The surface that this binder covers is built from strands, loops and short helical stretches, with aromatic and aliphatic side chains lying among glycines and polar loop residues. It belongs to a DUF1642 domain-containing protein from Leuconostoc. Every statement about binding here rests on a prediction: structures and outcomes alike are computed, not measured.

Target sequence: MTETYEVTQEQYDKIMALADSEYPLLTLALADRHDKYSDLLESISTEEELALARYIGGDERILFVVKEQAYTWSVFGNGVRYAITKFNEPKNSLLTGSYGIADRAKSFPAKLTKSEVIDLGFDPDMFTNN

Starting minibinder, 90 residues: NSPLLKMLKVLLKFFKESLKKVDEYAVFSIEDVKENKEFVQDQLDAIKEVYEENAKKDPKIKEVLEEHIKALEEIIKIKDEIIKEKEAKQ

The two are predicted to dock like this:
């Protein structure tokens, strides 16, 4: 089963550069002393660091992917622009997600990835995304 | 067929699904049910603003928004009944 780790574009580029280096395991072991990679190690969790070591060691189950960018999502209707808006969902809600609709000018639009918009049941192509 | 109508139809599905599950809130604390009621009230208030802006302009949107309001008001009513039952046990 694939173990997927979502990282930023900057982290991804550094992970791939490290994995492609001449001595990846040695480079990882010394990364706190290496200007190129010290910021990477400071930015990832212990779990992500272990996954990186497994990835470099040839574990084909490890997959690093770039986090999707989040946008606001809106439609124009009858002279008003309406955005997907997140309401303050309590801990013990039986609803999946707590999104509604409000005038973009009078609300704080939700920041959602395209995948999250699809998961809510919307066709993302119907929106203007920002 | 407007983007706003499509958006509202998707949201209506969520509220109707929530209505089917509302009796399950009886297992939560009175504080949790009250907090969730406030959350649903906020959603109802937002939908009423959309209704005020659009109901006279688009009959299909008006009809869908009336269904939204009905569903959300029924959710609130049932949560109030749950709160009253829990208060009687305190």
């Amino acid at each position: 089963m694939t173990e997927t780790y979502e990282v930023t574009q900057e982290q991804y580029d550094k992970i791939m550069a490290l994995a492609d280096s001449e001595y990846p395991l040695l480079t990882l072991a010394l990364a706190d002393r290496h200007d190129k990679y010290s910021d990477l190690l400071e930015s990832i969790s212990t779990e992500e660091e272990l996954a990186l070591a497994r990835y470099i060691g040839g574990d084909e189950r490890i997959l690093f992917v770039v986090k999707e960018q989040a946008y606001t999502w809106s439609v124009f209707g009858n002279g008003v622009r309406y955005a997907i808006t997140k309401f303050n969902e309590p801990k013990n809600s039986l609803l999946t997600g707590s999104y509604g609709i409000a005038d973009r000018a009078k609300s704080f639009p939700a920041k959602l990835t395209k995948s999250e918009v699809i998961d809510l049941g919307f066709d993302p192509d119907m929106f203007t995304n920002n | 067929n407007s983007p706003l109508l499509k958006m509202l139809k998707v949201l209506l599905k969520f509220f109707k699904e929530s209505l089917k599950k509302v009796d399950e809130y009886a297992v939560f604390s009175i504080e949790d049910v009250k907090e969730n009621k406030e959350f649903v009230q906020d959603q109802l208030d937002a939908i009423k603003e959309v209704y005020e802006e659009n109901a006279k302009k688009d009959p299909k949107i008006k009809e869908v928004l009336e269904e939204h309001i009905k569903a959300l008001e029924e959710i609130i009513k049932i949560k109030d009944e749950i709160i009253k039952e829990k208060e009687a046990k305190q």

The binder's first helix lays Leu4, Met7, Leu8, Val10 and Leu11 across a hydrophobic patch that includes target Val75, Ile84, Ile101 and Phe122. Its second helix surrounds target Phe87 and hydrogen bonds to target Asn92, Asn78 and Tyr82. Each round alters the running best, initially this design, and only improvements are carried forward.

Round 1 makes the mutant Leu4 to Ala, Asp32 to Ser and Lys57 to Arg; predicted binding is greatly diminished. Leu4 originally rests on target Val75, Gly77 and Tyr82, Asp32 hydrogen bonds to target Asn92, and Lys57 touches target Asn78. The variant cannot be placed reliably, but shortening the first two side chains may sacrifice both packing and a polar contact.

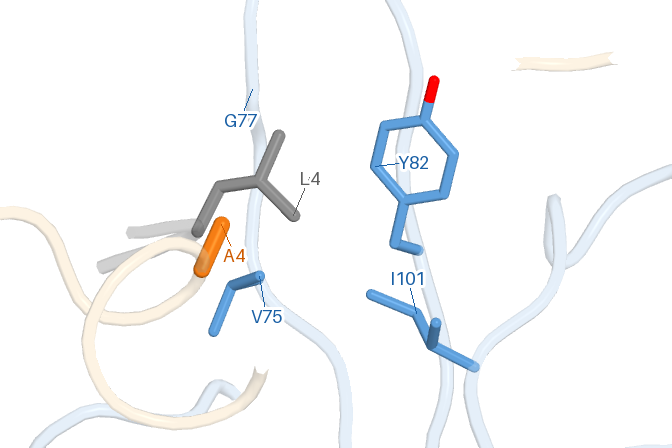
Leu4 to Ala, overlaid on the earlier pose near target Val75, Gly77 and Tyr82, with the old side chain gray, the new one orange and target residues blue. The close-ups each come from a single predicted structure, whose polar contacts are dashed; the description keeps to bonds found in a majority of the models.

In round 2, Leu8 to Arg, Asn36 to Ser and Gln43 to Arg are predicted to give a far poorer binder than the running best. The original residues meet target Ile101, Pro90 and Phe87, respectively. No dependable pose emerges, perhaps because long, charged arginines are costly to bury against nonpolar side chains.

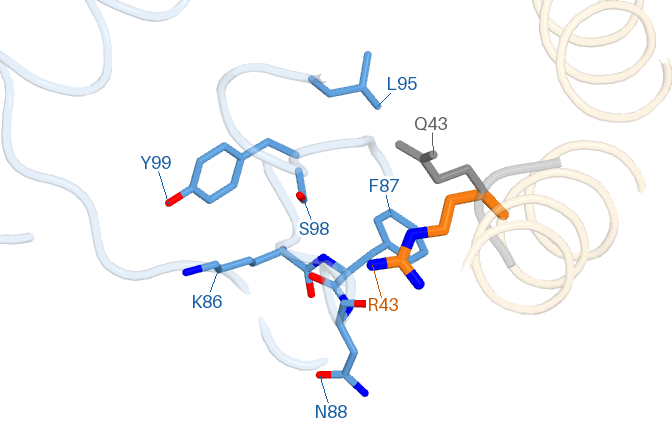
Gln43 to Arg, overlaid on the earlier pose near target Phe87, Ser98 and Tyr99.

In round 3, Glu35 to Ala appears to have no real effect on computed binding. Glutamate leans on target Pro90, whereas alanine only grazes it, so that contact seems to contribute little.

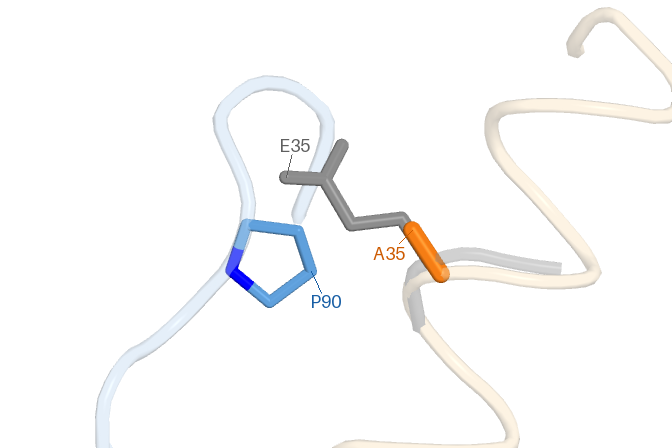
Glu35 to Ala beside target Pro90.

For round 4, the model suggests that Lys21 to Met leaves affinity about where it was. Lysine scarcely reaches target Leu94, while methionine settles against both Leu94 and Leu95. The chemistry is well matched, but extra hydrophobic contact does not guarantee a gain, and Lys21 stays.

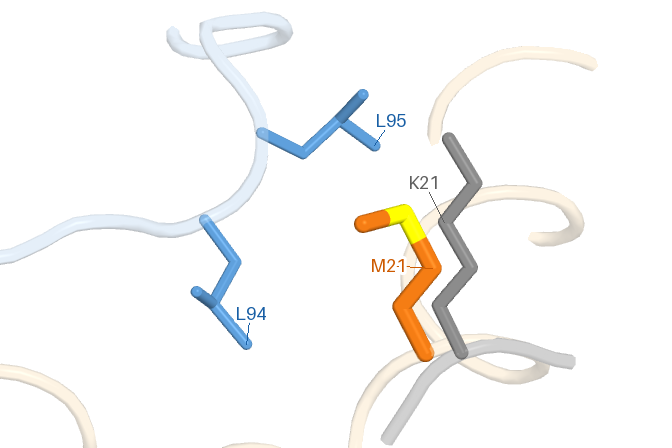
Lys21 to Met beside target Leu94 and Leu95.

Round 5 puts Phe14 to Leu, Gln43 to Asn and Val50 to Lys on the binder: predicted binding is sharply down. The original residues contact target Leu120, Phe87 and Tyr82, respectively, and the new arrangement is uncertain. Two side chains lose reach and the third brings charge to a packing site, any of which could be responsible.

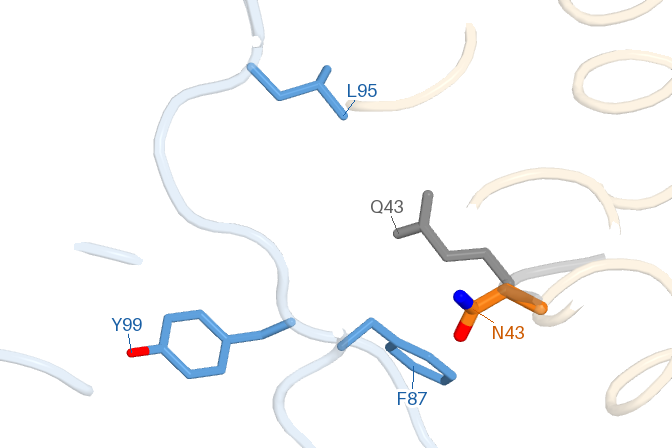
Gln43 to Asn, overlaid on the earlier pose near target Phe87, Leu95 and Tyr99.

With Leu8 to Ala, Val10 to Glu and Ala46 to Ile in place in round 6, the binder is expected to bind far worse. Without a trustworthy pose, we reason from the old contacts. Alanine may withdraw from target Ile101, glutamate brings charge toward target Gly121 and Phe122, and isoleucine may crowd target Phe87.

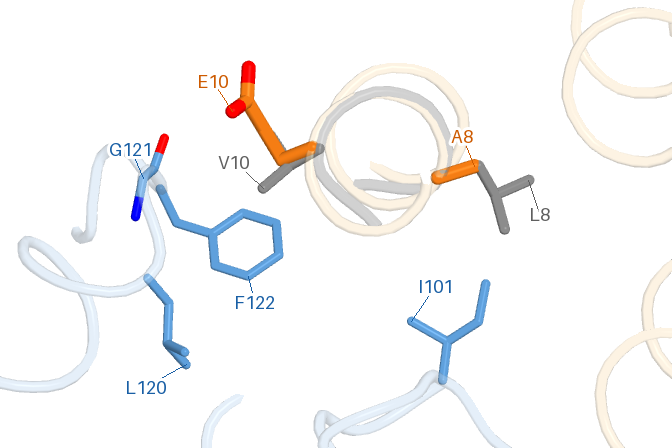
Val10 to Glu and Leu8 to Ala near target Ile101, Gly121 and Phe122.

Round 7 makes the mutant Glu35 to Val, Ala46 to Val and Asp58 to Leu; modelled binding is diminished. Val35 keeps the contact with target Pro90, Val46 reaches target Ala102 as well as Phe87, and Leu58 gives up a faint touch on target Asn78. Elsewhere, binder Met7 parts from target Met126. Bulk at position 46 may shift the binder, though its effect is not isolated here.

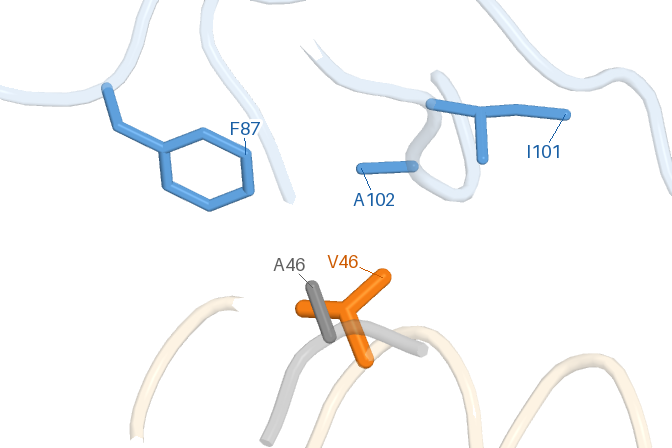
Ala46 to Val near target Phe87, Ile101 and Ala102.

In round 8, Phe39 to Leu is predicted to leave binding essentially unchanged. Leucine keeps target Phe87, Pro90 and Ser98 but loses Asn88 and Glu89, while binder Gln43 gains a hydrogen bond to the backbone of target Tyr99. An aromatic ring therefore seems unnecessary at position 39.

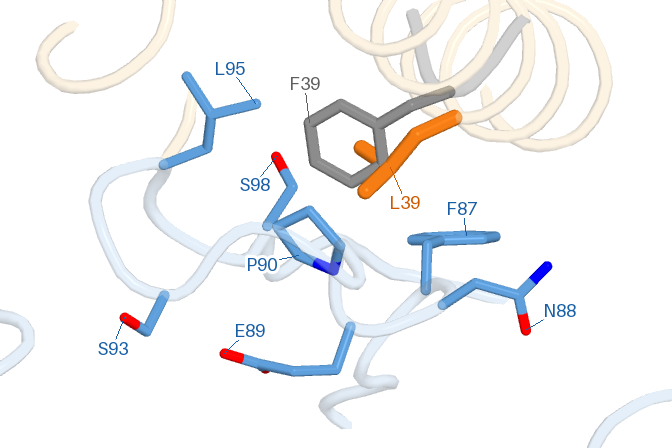
Phe39 to Leu near target Phe87, Pro90 and Ser98.

In round 9, Phe39 to Met appears to improve computed binding, and this variant becomes the running best. Methionine lets go of target Pro90 but retains Phe87, Asn88, Glu89 and Ser98. Binder Gln43 again bonds to the backbone of target Tyr99, but it does so with leucine too, so that bond alone cannot explain the gain. A flexible, unbranched side chain may follow this surface better than a ring or a fork.

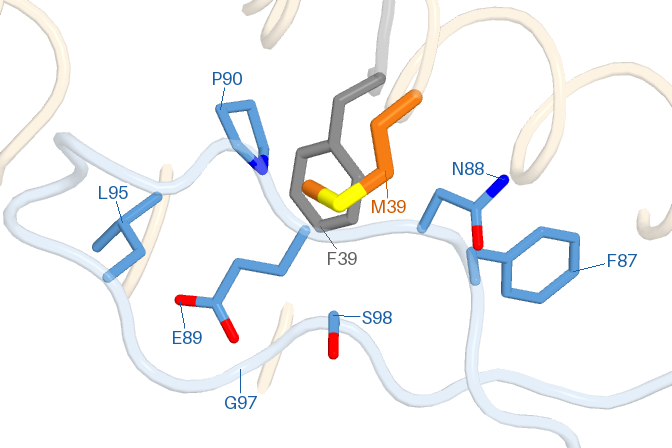
Phe39 to Met near target Phe87, Asn88, Glu89 and Ser98.

For round 10, the model suggests that Ala46 to Trp leaves affinity far lower than before. Alanine touches only target Phe87, whereas tryptophan also reaches Ala102 and Lys106. The added contacts do not themselves explain the loss. A reasonable inference, consistent with the valine and isoleucine variants, is that the helix needs a small residue here to sit close to the target.

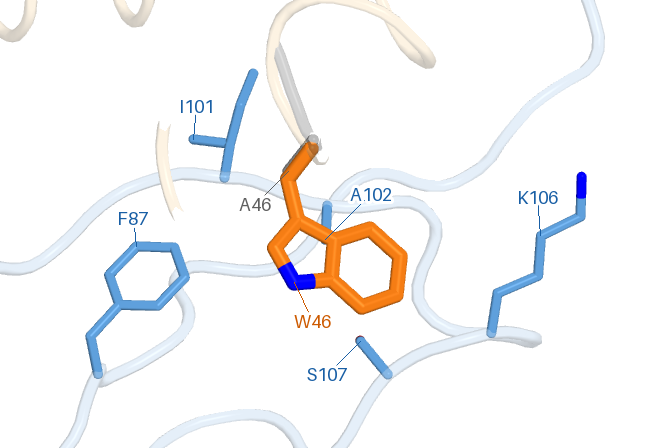
Ala46 to Trp near target Phe87, Ala102 and Lys106.

Round 11 puts Leu8 to Phe, Phe15 to Met and Gln43 to Thr on the binder: predicted binding falls far below the running best. Residue 8 trades target Ile101 for Tyr82, and residue 15 remains marginal. Thr43 loses both the packing against target Phe87 and the bond to Tyr99, while binder Asp32 detaches from target Asn92. These losses could explain the drop, but no single substitution can be blamed.

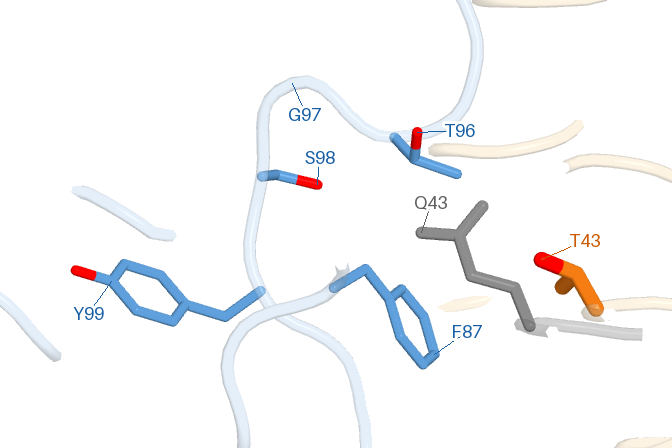
Gln43 to Thr near target Phe87, Ser98 and Tyr99.

With Glu24 to Asn, Asp42 to Phe and Asn54 to Tyr in place in round 12, the binder is expected to bind much worse. Beforehand, Glu24 lies against target Leu94, Asp42 meets target Phe87, and Asn54 hydrogen bonds to target Asn78 and Tyr82. The new pose is unreliable, but tyrosine may be too large for that compact polar site.

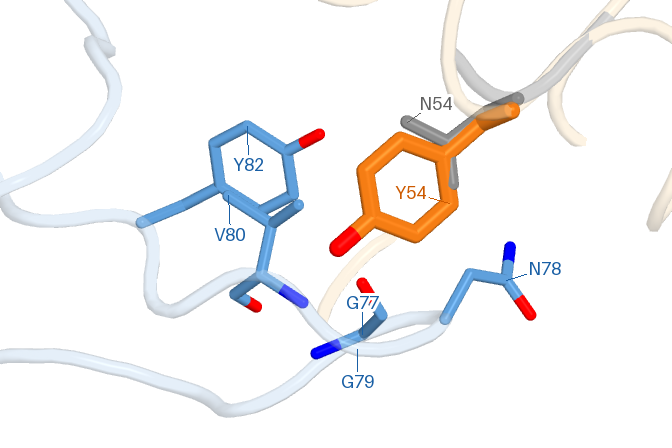
Asn54 to Tyr, overlaid on the earlier pose near target Asn78 and Tyr82.

Round 13 makes the mutant Lys6 to Leu, Asp32 to Ala and Glu49 to Asp; predicted binding is greatly diminished. In the running best, Lys6 rests on target Met126, Asp32 bonds to target Asn92, and Glu49 brushes target Lys106. The variant has no convincing placement. Alanine's side chain cannot hydrogen bond, which makes position 32 one suspect.

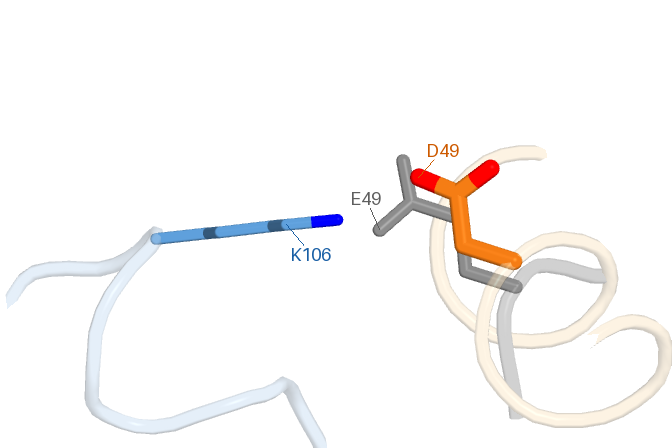
Glu49 to Asp, overlaid on the earlier pose beside target Lys106.

In round 14, Tyr25 to Asp, Glu35 to Gly and Asn54 to Ser are predicted to leave the binder level with the running best. Residue 25 largely withdraws from target Leu95, and residue 35 leaves target Pro90. Serine preserves the hydrogen bonds to target Asn78 and Tyr82, suggesting that another small polar residue can serve at position 54. New contacts from binder Met39 and Val40 to target Thr96 may offset the losses.

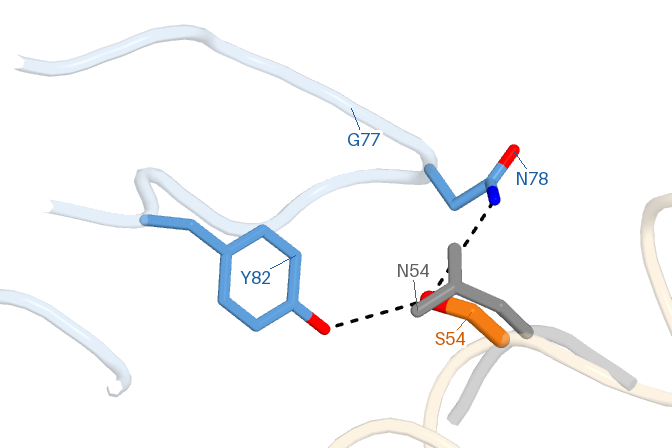
Asn54 to Ser near target Gly77, Asn78 and Tyr82.

In round 15, Leu4 to Val, Leu8 to Gln and Val10 to Ile appear to impair computed binding severely. The original residues cover the hydrophobic patch at target Val75, Tyr82, Ile101 and Phe122, and the variant finds no reliable seat. A polar amide facing target Ile101 is a plausible cause, although the two changes of shape could also matter.

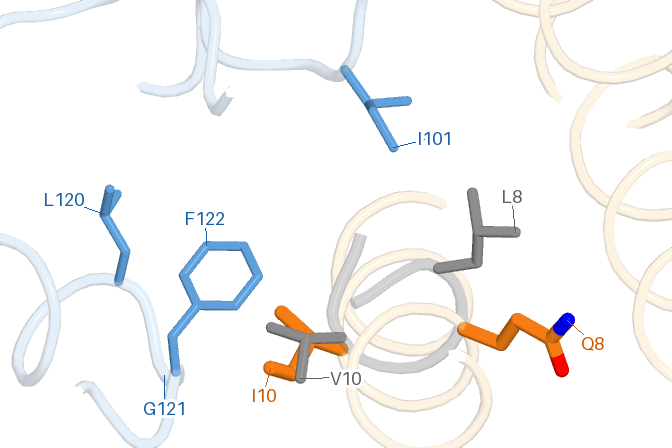
Val10 to Ile and Leu8 to Gln, overlaid on the earlier pose near target Ile101, Gly121 and Phe122.

For round 16, the model suggests that Met7 to Pro leaves affinity roughly where it was. Proline keeps target Met126 and Phe127 but loses Ala83, Ile84 and Ile101, and neighbouring binder residues also shed contacts. Since proline usually disturbs a helix as well, this tolerance is surprising, and the contacts do not explain it. Met7 stays.

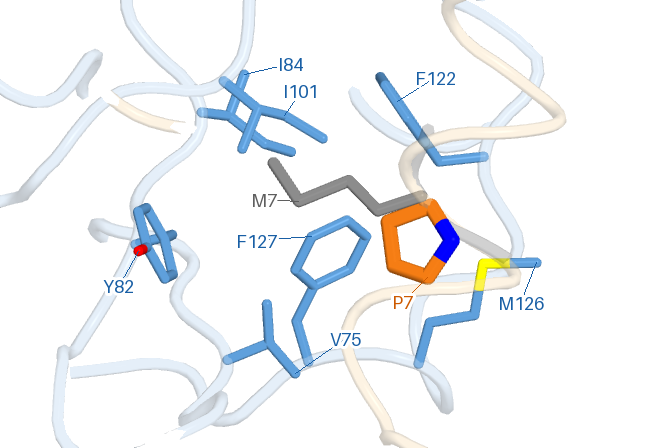
Met7 to Pro near target Ile84, Ile101, Met126 and Phe127.

Round 17 puts Phe14 to Arg, Ser18 to Asn and Tyr25 to Phe on the binder: predicted binding is up, and all three are kept. In the Met39 design, Phe14 has no consistent partner, whereas arginine lies against target Leu120 and hydrogen bonds to its backbone, as suits a long chain with a donor at its tip. Residue 18 moves from grazing target Leu95 to grazing Ser98, and residue 25 stays on target Leu95. Binder Phe28 and Asp32 now also meet that leucine, and Gln43 gains a bond to target Ser98. The credit cannot be divided among the substitutions.

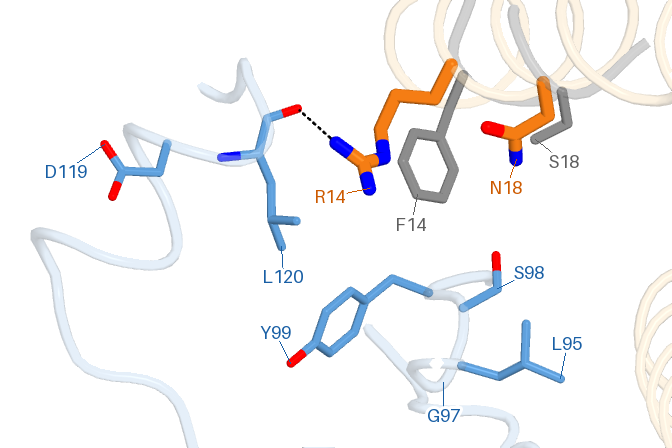
Phe14 to Arg and Ser18 to Asn near target Leu95, Ser98 and Leu120.

The best design overall combines Phe39 to Met with Phe14 to Arg, Ser18 to Asn and Tyr25 to Phe.

Final sequence: NSPLLKMLKVLLKRFKENLKKVDEFAVFSIEDVKENKEMVQDQLDAIKEVYEENAKKDPKIKEVLEEHIKALEEIIKIKDEIIKEKEAKQ

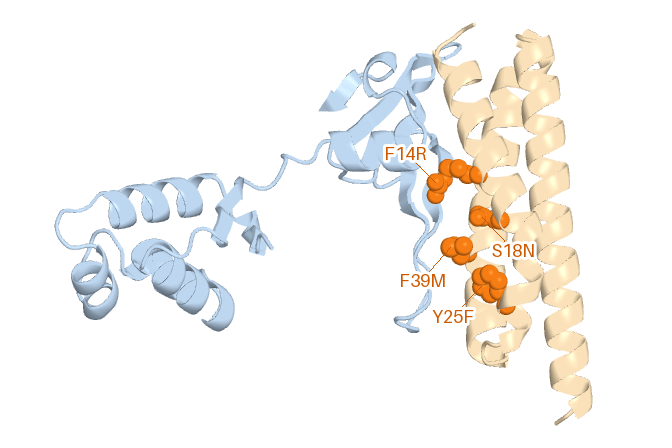
The final complex, with the target pale blue, the binder pale orange and side chains that differ from the start as orange spheres.

Against this target, the predictions favor a nonpolar face on the first helix, with binder positions 4, 8, 10 and 11 covering the patch around target Val75, Ile101 and Phe122. Around target Phe87, they favor flexible methionine at binder position 39 and small alanine at 46, the two preferences supported by single substitutions.

With less certainty, they favor hydrogen bonding from binder Asp32, Gln43 and a small polar residue at 54, along with Arg14 reaching target Leu120 in the company of Asn18 and Phe25. Binder positions 21 and 35 tolerate change, as does 7 in its one test. The modelled results argue against bulk at 46 and, from combined substitutions only, against charged or polar residues at 8, 10 and 50, a large ring at 54, and shorter side chains at 32 and 43.